The binder, an antibody Fv, covered a largely helical surface of a TusA-related sulfurtransferase from Bacillales, including a charged helix, the loop leading into it and a neighbouring, less polar helix. All structures and binding outcomes here came from computational prediction, and none was measured in an experiment.

Target sequence: MQGARKEGNKAIIDVRERILNGEHPRNEIFDYVKEAPVGTIFEIHLPRRGQPIITGLESFGMNVIVDDMGPGHFRLTSVKLAEINASQTAESSNTKC

Starting design: VH: QVQLVQSGAEVKKPGASVKVSCKASGYTFTVSENHWVRQAPGQGLEWMGYILSDDDYTEYNQKFKDRVTMTRDTSTSTVYMELSSLRSEDTAVYYCARVLYNSLLRAYWGQGTLVTVSS VL: DVVMTQSPLSLPVTLGQPASISCRSSQSLLSSRGNSYLHWFQQRPGQSPRRLIYKASNRDSGVPDRFSGSGSGTDFTLKISRVEAEDVGVYYCSQDLNLPYTFGGGTKVEIK

In silico complex, binder last:
């Protein structure tokens, strides 16, 4: 992922310039997280709070820590604790006990 | 199964506003992006923006220059798109489309709402 | 804005024969991990659009295997291996990596 690098089991994702230039990389971030090994720590740097990214990670069952790092800089921290599966929506929920 | 049901067709005069609703049924209103896409008669598709289901966050196509407002009512599983200062070129079918964050295999579309702008 | 250019604009086909639709983006839709954020939609006459293919090559649930997507970066193709009567309609490519999200102009598939 452009703007991503690894330091051990930590993935540092800085998309501040990309977002300021008109990109909306939330699906790219979600794909990166889904493809990463379990145990990966994500540190995501954004020019704004980035609610779609927070919401998406939470929908994967991840906890997100949000830090305001000053003007034009937010940092999200989260850990992948389990494999992320696509939701088994209406048909699955109707058959589960 | 998930259904997106939109409000009925509308006829408007230039300068008026229109508010189209899109209600999800048959399923709990889940974490999703709720998109609006319009299609003028005989033309292609044009993305207008989206609103999150669980937050007031919006992304708007800049083309609509603050004429568009998207809102939500989670208690009724409904999202709204309001387009103001209508012009004849705003005549189109307006579709809502829902993309679930935790199910990339699913994109749901409403039946469309024809908005006709004529003097 | 990312411009999505489709060809042909009109595609008359004989039942049972293959069809191929091209889409080109004005800038790359490719991530460094090999995903292309290009999607294909089908709109049958009088109906809402339906997503067929997401991320260039992945069929949505319930989409027949006669539909396949290929390509990467800026050049993409949707193929129908054997056209059936129900495949009549307009096909659109789209991208959702760059704001605003944009669609191609459409390719009208019809039986000749």
């Amino acid at each position: 992922m452009q703007g991503a690098r690894k330091e051990g089991n930590k993935a540092i994702i800085d998309v501040r310039e990309r977002i300021l230039n008109g990109e909306h990389p939330r699906n790219e971030i979600f794909d990166y997280v889904k493809e990463a090994p379990v145990g990966t720590i994500f540190e995501i740097h954004l020019p704004r709070r980035g609610q779609p990214i927070i919401t998406g990670l939470e929908s994967f069952g991840m906890n997100v820590i949000v830090d305001d790092m000053g003007p034009g800089h937010f940092r999200l921290t989260s850990v992948k604790l389990a494999e992320i599966n696509a939701s088994q929506t209406a048909e699955s929920s109707n058959t589960k006990c | 199964q998930v259904q997106l049901v939109q409000s009925g067709a509308e006829v408007k005069k230039p300068g008026a506003s229109v508010k189209v609703s899109c209600k999800a049924s048959g399923y709990t209103f889940t974490v999703s992006e709720n998109h609006w896409v319009r299609q003028a008669p005989g033309q292609g598709l044009e993305w207008m923006g989206y609103i999150l289901s669980d937050d007031d966050y919006t992304e708007y196509n800049q083309k609509f220059k603050d004429r568009v407002t998207m809102t939500r009512d989670t208690s009724t599983s409904t999202v709204y798109m309001e387009l103001s200062s209508l012009r004849s070129e705003d005549t189109a079918v307006y579709y809502c489309a829902r993309v679930l964050y935790n199910s990339l295999l699913r994109a749901y579309w409403g039946q469309g709402t024809l908005v006709t702008v004529s003097s | 804005d990312v411009v999505m250019t489709q060809s042909p604009l009109s595609l008359p086909v004989t039942l049972g024969q293959p069809a191929s639709i091209s889409c080109r983006s004005s800038q790359s839709l490719l991530s460094s991990r090999g995903n292309s954020y290009l999607h294909w939609f089908q709109q049958r006459p009088g109906q809402s659009p339906r997503r067929l293919i997401y991320k260039a090559s992945n069929r949505d649930s319930g989409v027949p295997d006669r539909f396949s997507g290929s390509g990467s970066g800026t050049d993409f193709t949707l193929k129908i291996s054997r056209v059936e009567a129900e495949d009549v309609g307009v096909y659109y490519c789209s991208q959702d990596l760059n704001l605003p999200y944009t669609f191609g102009g459409g390719t009208k598939v019809e039986i000749k």

Residues are numbered sequentially along each chain, not by an antibody numbering scheme. Binder residues are marked VH or VL.

## Design 1: CDR-L1 and CDR-L3

With VL R33Q + L97V, predicted affinity was higher than for the starting design. VL Q33 replaced the arginine's salt bridge to target E35 with a hydrogen bond, stayed against target Y32 and reached target M1. The shorter VL V97 lost contact with target P25 but kept the backbone hydrogen bond to target H24. Nearby, VL N35 gained a hydrogen bond to target D31. Neither substitution could be credited alone, and both were carried forward.

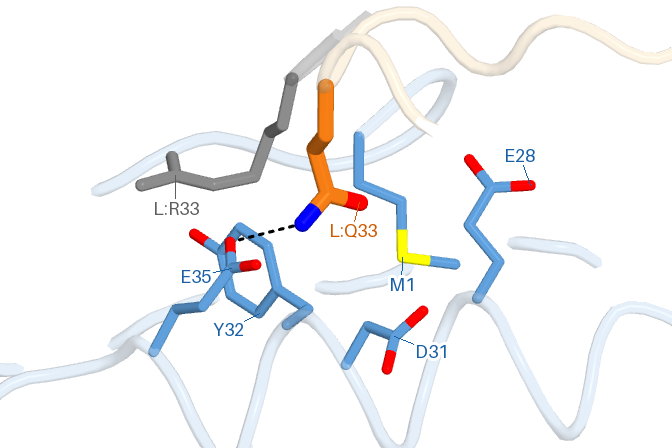
VL R33Q with target M1, E28, D31, Y32 and E35, showing the old side chain in gray, the new in orange and target residues in blue. The close-ups each come from a single predicted structure, whose polar contacts are dashed; the text counts only contacts that most of the models share.

## Design 2: CDR-H2

VH Y50M + Y57V came out far behind the best design so far in the prediction. VH Y50 had hydrogen-bonded to target H24, whereas methionine, lacking the hydroxyl, found no stable partner. VH V57 still met target Q51 and P52, but the binder moved and VH E59 left target H24. Losing either aromatic side chain may have been responsible.

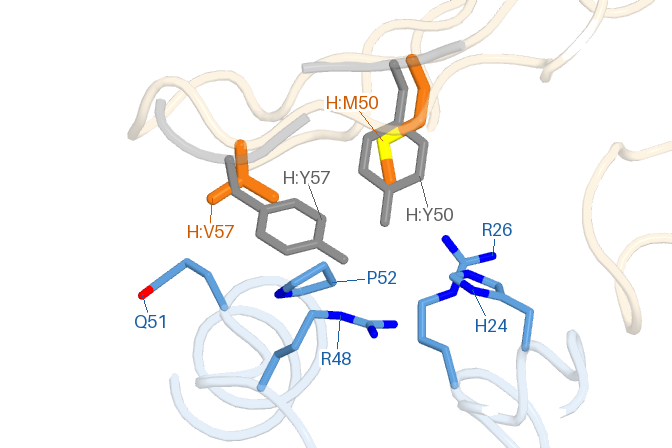
VH Y50M + Y57V with target H24, R26, R48, Q51 and P52.

## Design 3: CDR-H1

VH E33D left predicted affinity about the same. The shorter acid kept the salt bridge to target R26, though it no longer lay against that side chain. The binder repositioned, and VH Y50 and VH Y101 gained hydrogen bonds to the same arginine, perhaps compensating.

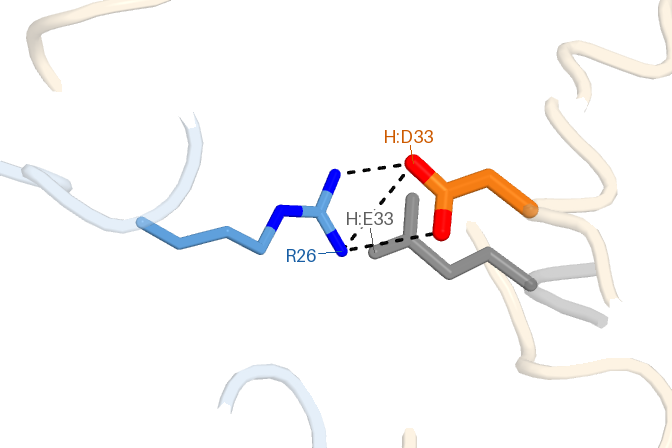
VH E33D with target R26.

## Design 4: CDR-L3

The predicted effect of VL N98K was neutral. The asparagine had only grazed target G22 and E23. Lysine rested against the glycine but formed no salt bridge with the glutamate, so its charge apparently went unused.

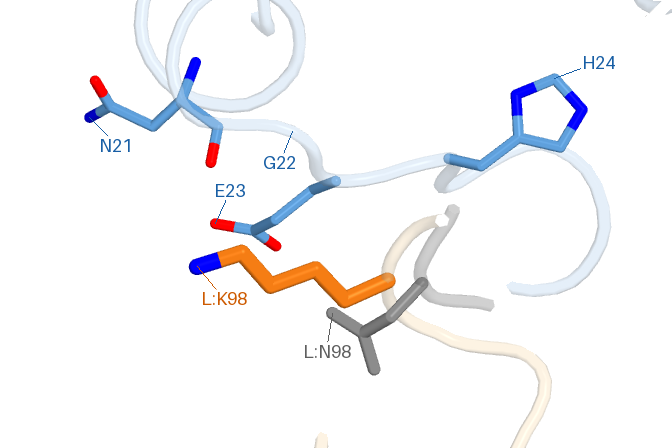
VL N98K with target N21, G22, E23 and H24.

## Design 5: CDR-H2

VH L52N brought a large predicted loss. Leucine had covered target Q51 and P52, while asparagine only brushed the proline. The binder shifted, separating VH E59 from target H24 and bringing VH L105 against target A90 and E91. A polar amide was probably a poor replacement for a hydrocarbon surface against the proline ring.

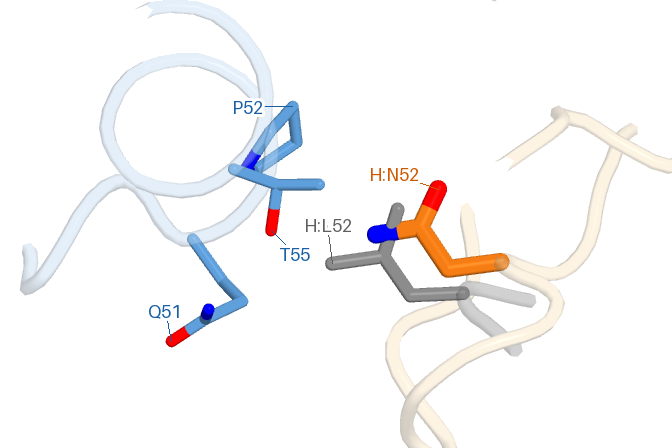
VH L52N with target Q51, P52 and T55.

## Design 6: CDR-L3

VL Y101F came out ahead in the prediction. Tyrosine had touched target H24 and hydrogen-bonded to target R26. Phenylalanine gave up that bond and lay against both residues, while VL D96 gained a backbone hydrogen bond to the arginine. Removing the hydroxyl may have let the ring and its neighbours settle more closely. The substitution joined the best design so far.

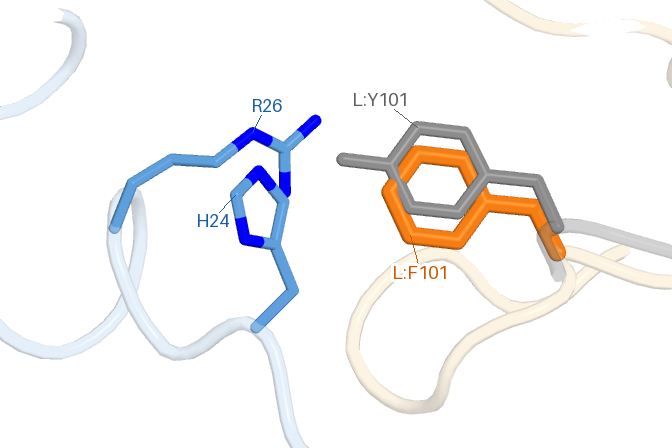
VL Y101F with target H24 and R26.

## Design 7: CDR-H1 and CDR-H3

VH F29Y + N102I made little difference to predicted affinity. VH F29 had no lasting target contact, and tyrosine only skimmed target C97. VH N102 had touched target S59 and F60; isoleucine retained the latter and added a backbone hydrogen bond to target K34. The design was not kept.

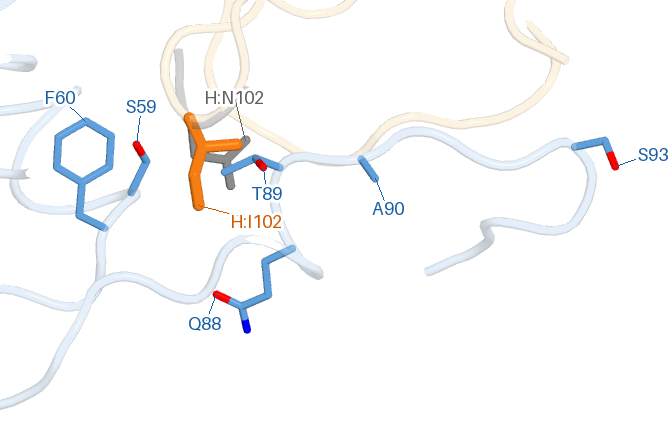
VH N102I with target S59, F60, Q88, T89, A90 and S93.

## Design 8: CDR-H1

VH E33D, now alongside VL F101, again gave no clear predicted change. The salt bridge to target R26 survived. VH Y101 gained a hydrogen bond to that arginine but left target F30, and VL D96 lost its backbone bond to the arginine. Either acid seemed adequate here.

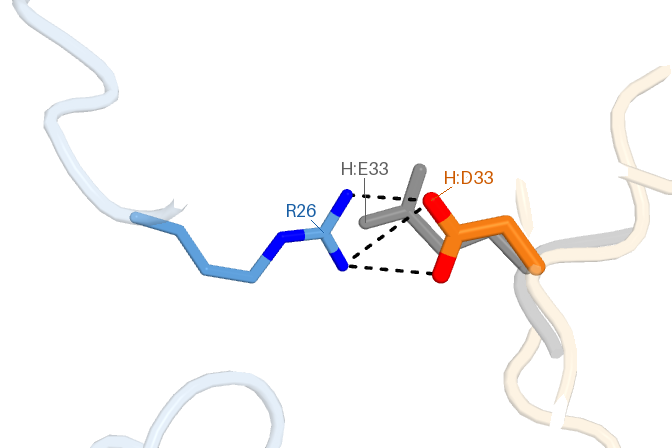
VH E33D beside target R26.

## Design 9: CDR-H3

For VH S103N, the prediction was essentially unchanged. Serine had lightly touched target A86 and T89, and the larger asparagine met target Q88 as the binder shifted. Trading contacts along this polar loop appeared to offer little.

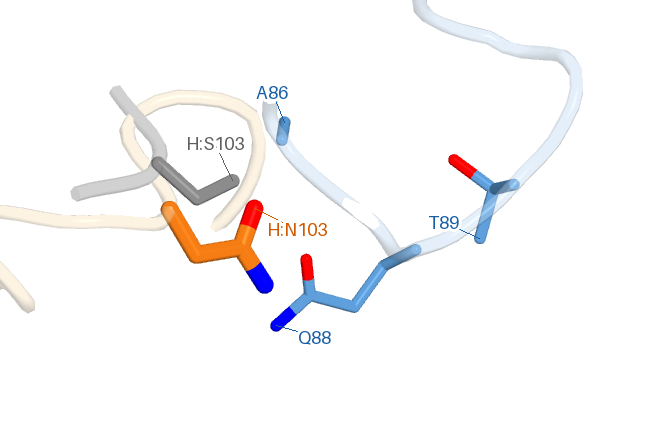
VH S103N with target A86, Q88 and T89.

## Design 10: CDR-H3 and CDR-L3

VH N102I + VL N98R came out level with the best design so far in the prediction. VH I102 again kept target F60 and lost target S59. VL R98 reached further than asparagine, lying against target E23 and hydrogen-bonding to the backbone of target N21. Like lysine earlier, it formed no salt bridge.

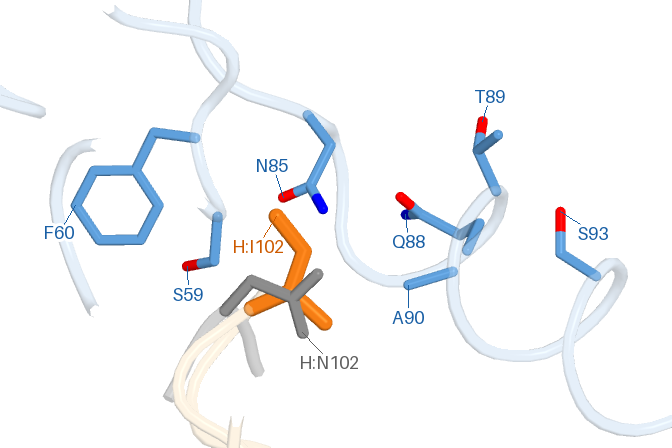
VH N102I with target S59, F60, N85, Q88, T89, A90 and S93.

## Design 11: CDR-H1

VH V31P + E33D produced neither a predicted gain nor a loss. VH P31 took over valine's contact with target S59, and VH D33 stayed paired with target R26. VL D96 lost its salt bridge and backbone bond to that arginine, and the contacts did not explain why this cost so little.

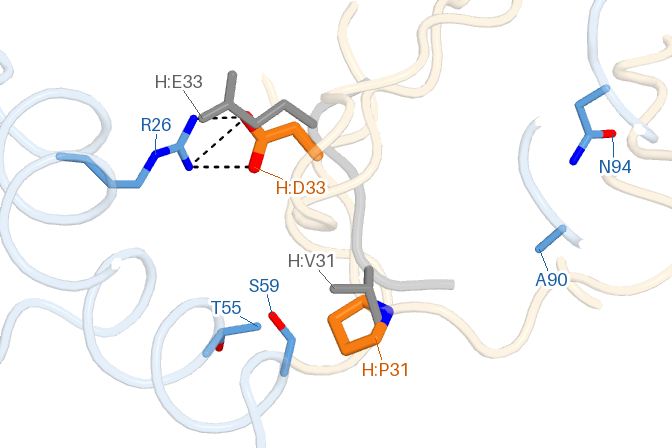
VH V31P + E33D with target R26, T55, S59, A90 and N94.

## Design 12: CDR-H1

On its own, VH V31P was also neutral in the prediction. The binder moved, but proline sat against target S59 as valine had. A compact nonpolar side chain seemed sufficient for that contact.

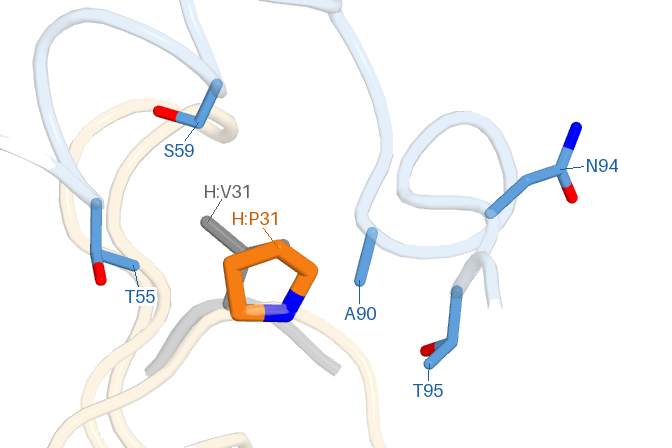
VH V31P with target T55, S59, A90, N94 and T95.

## Design 13: CDR-H1 and CDR-L3

With VH F29Y + VL V97K, predicted affinity held steady. VH Y29, like the phenylalanine, had no stable target contact. VL K97 preserved the backbone bond to target H24 and formed a salt bridge with target E23, but also approached the positively charged target R18. Attraction and repulsion may have cancelled.

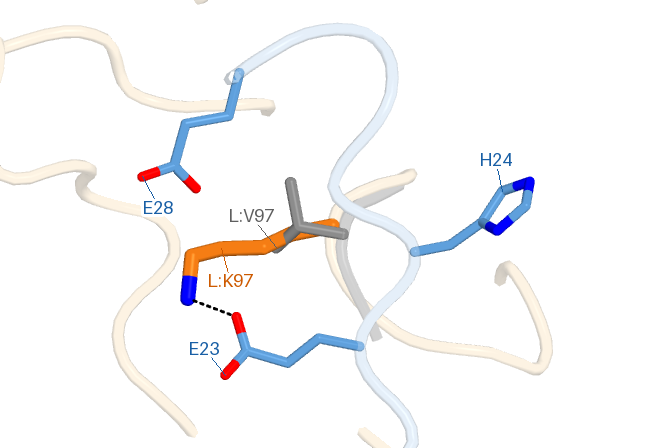
VL V97K with target E23, H24 and E28.

## Design 14: CDR-H1 and CDR-L3

The predicted effect of VH T30R + VL L99P was negative. Neither residue at VH position 30 engaged the target consistently. VL P99 still touched target H24, but leucine's backbone hydrogen bond to target G22 was gone and the binder shifted. Proline lacks a backbone NH and restricts loop shape, making it the likelier cause, although it was not tried alone.

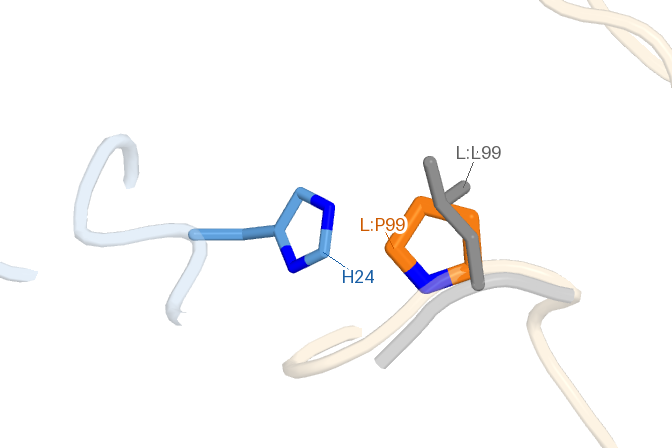
VL L99P with target H24, with the old binder laid onto the new pose.

## Design 15: CDR-H1 and CDR-H2

VH V31K + Y57D lowered predicted affinity. VH K31 lost valine's contact with target S59 and only grazed target T55. VH D57 kept just a trace of contact with target P52, where tyrosine had covered both it and target Q51. As the binder moved, VH L52 left target Q51 and VH Y101 left target F30. Charged side chains probably suited this uncharged helix poorly, but their separate effects were unresolved.

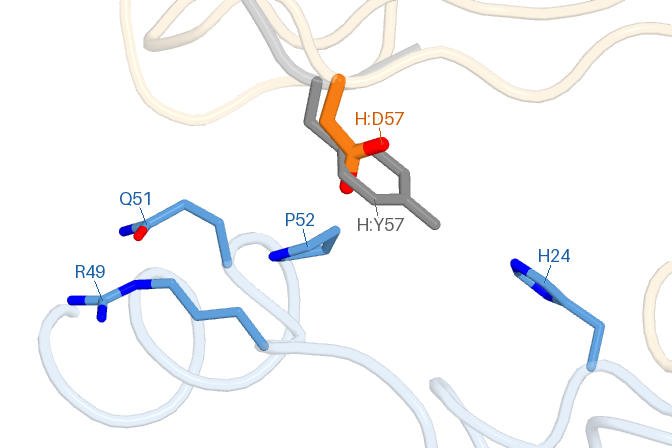
VH Y57D with target H24, R49, Q51 and P52.

## Design 16: CDR-H3

Taken alone, VH N102I had no appreciable predicted effect. Isoleucine stayed against target F60 and exchanged target S59 for target T89. Extra hydrophobic surface beside the phenylalanine apparently earned nothing.

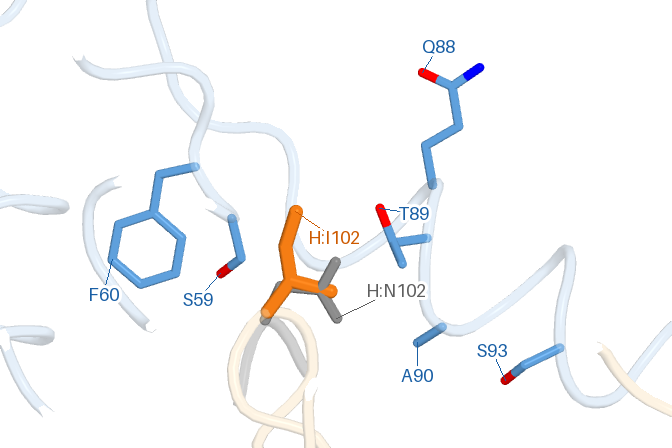
VH N102I among target S59, F60, Q88, T89, A90 and S93.

## Design 17: CDR-H3

VH N102G also left the prediction about where it was. Glycine gave up the contacts with target S59 and F60 but made a backbone hydrogen bond to target K34, while VH L100 reached target A90. With asparagine, isoleucine and glycine all tolerated, this side chain seemed to matter little.

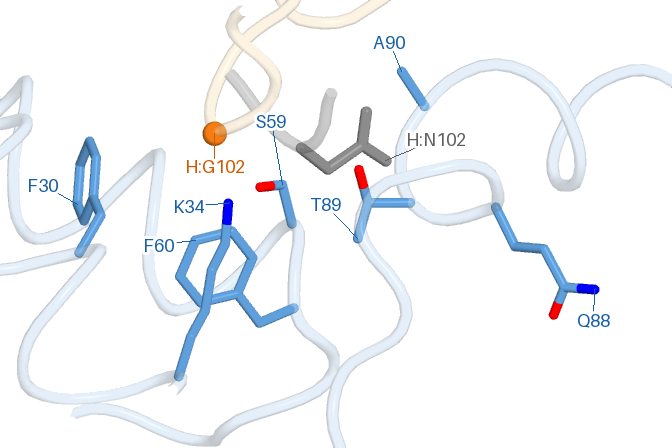
VH N102G with target F30, K34, S59, F60, Q88, T89 and A90.

## The final design and what the target wants

Design 6, carrying VL R33Q + L97V + Y101F, was the best overall. Its predicted affinity was far higher than the starting design's, and its interface was modelled with confidence.

Final design: VH: QVQLVQSGAEVKKPGASVKVSCKASGYTFTVSENHWVRQAPGQGLEWMGYILSDDDYTEYNQKFKDRVTMTRDTSTSTVYMELSSLRSEDTAVYYCARVLYNSLLRAYWGQGTLVTVSS VL: DVVMTQSPLSLPVTLGQPASISCRSSQSLLSSQGNSYLHWFQQRPGQSPRRLIYKASNRDSGVPDRFSGSGSGTDFTLKISRVEAEDVGVYYCSQDVNLPFTFGGGTKVEIK

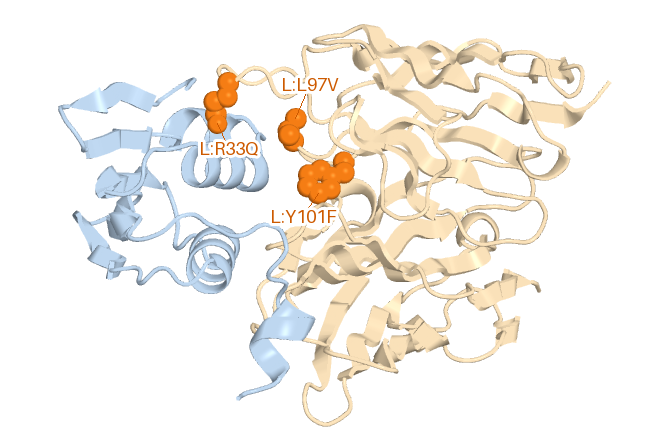
The final complex, with the target in pale blue, the binder in pale orange and side chains that differ from the start as orange spheres.

The predictions favored a binder that surrounded target H24 and R26. The arginine paired with VL D96 and with either acid at VH position 33, while phenylalanine at VL position 101 came out ahead of tyrosine. VL V97 and VL L99 bonded to the target loop backbone to backbone. Along the charged helix, the favored design offered polar partners: VL Q33 for target E35, and the unvaried VL Y37 and VL K55 for target D31.

Over target Q51 and P52, the predictions favored leucine at VH position 52, with the tyrosines at VH positions 50 and 57 retained. Valine or proline served at VH position 31. VL position 98 and VH positions 29, 102 and 103 tolerated change without a predicted gain.

The clearest thing to avoid was asparagine at VH position 52. Paired substitutions also argued, less specifically, against replacing both CDR-H2 tyrosines, placing charges at VH positions 31 and 57, or putting proline at VL position 99.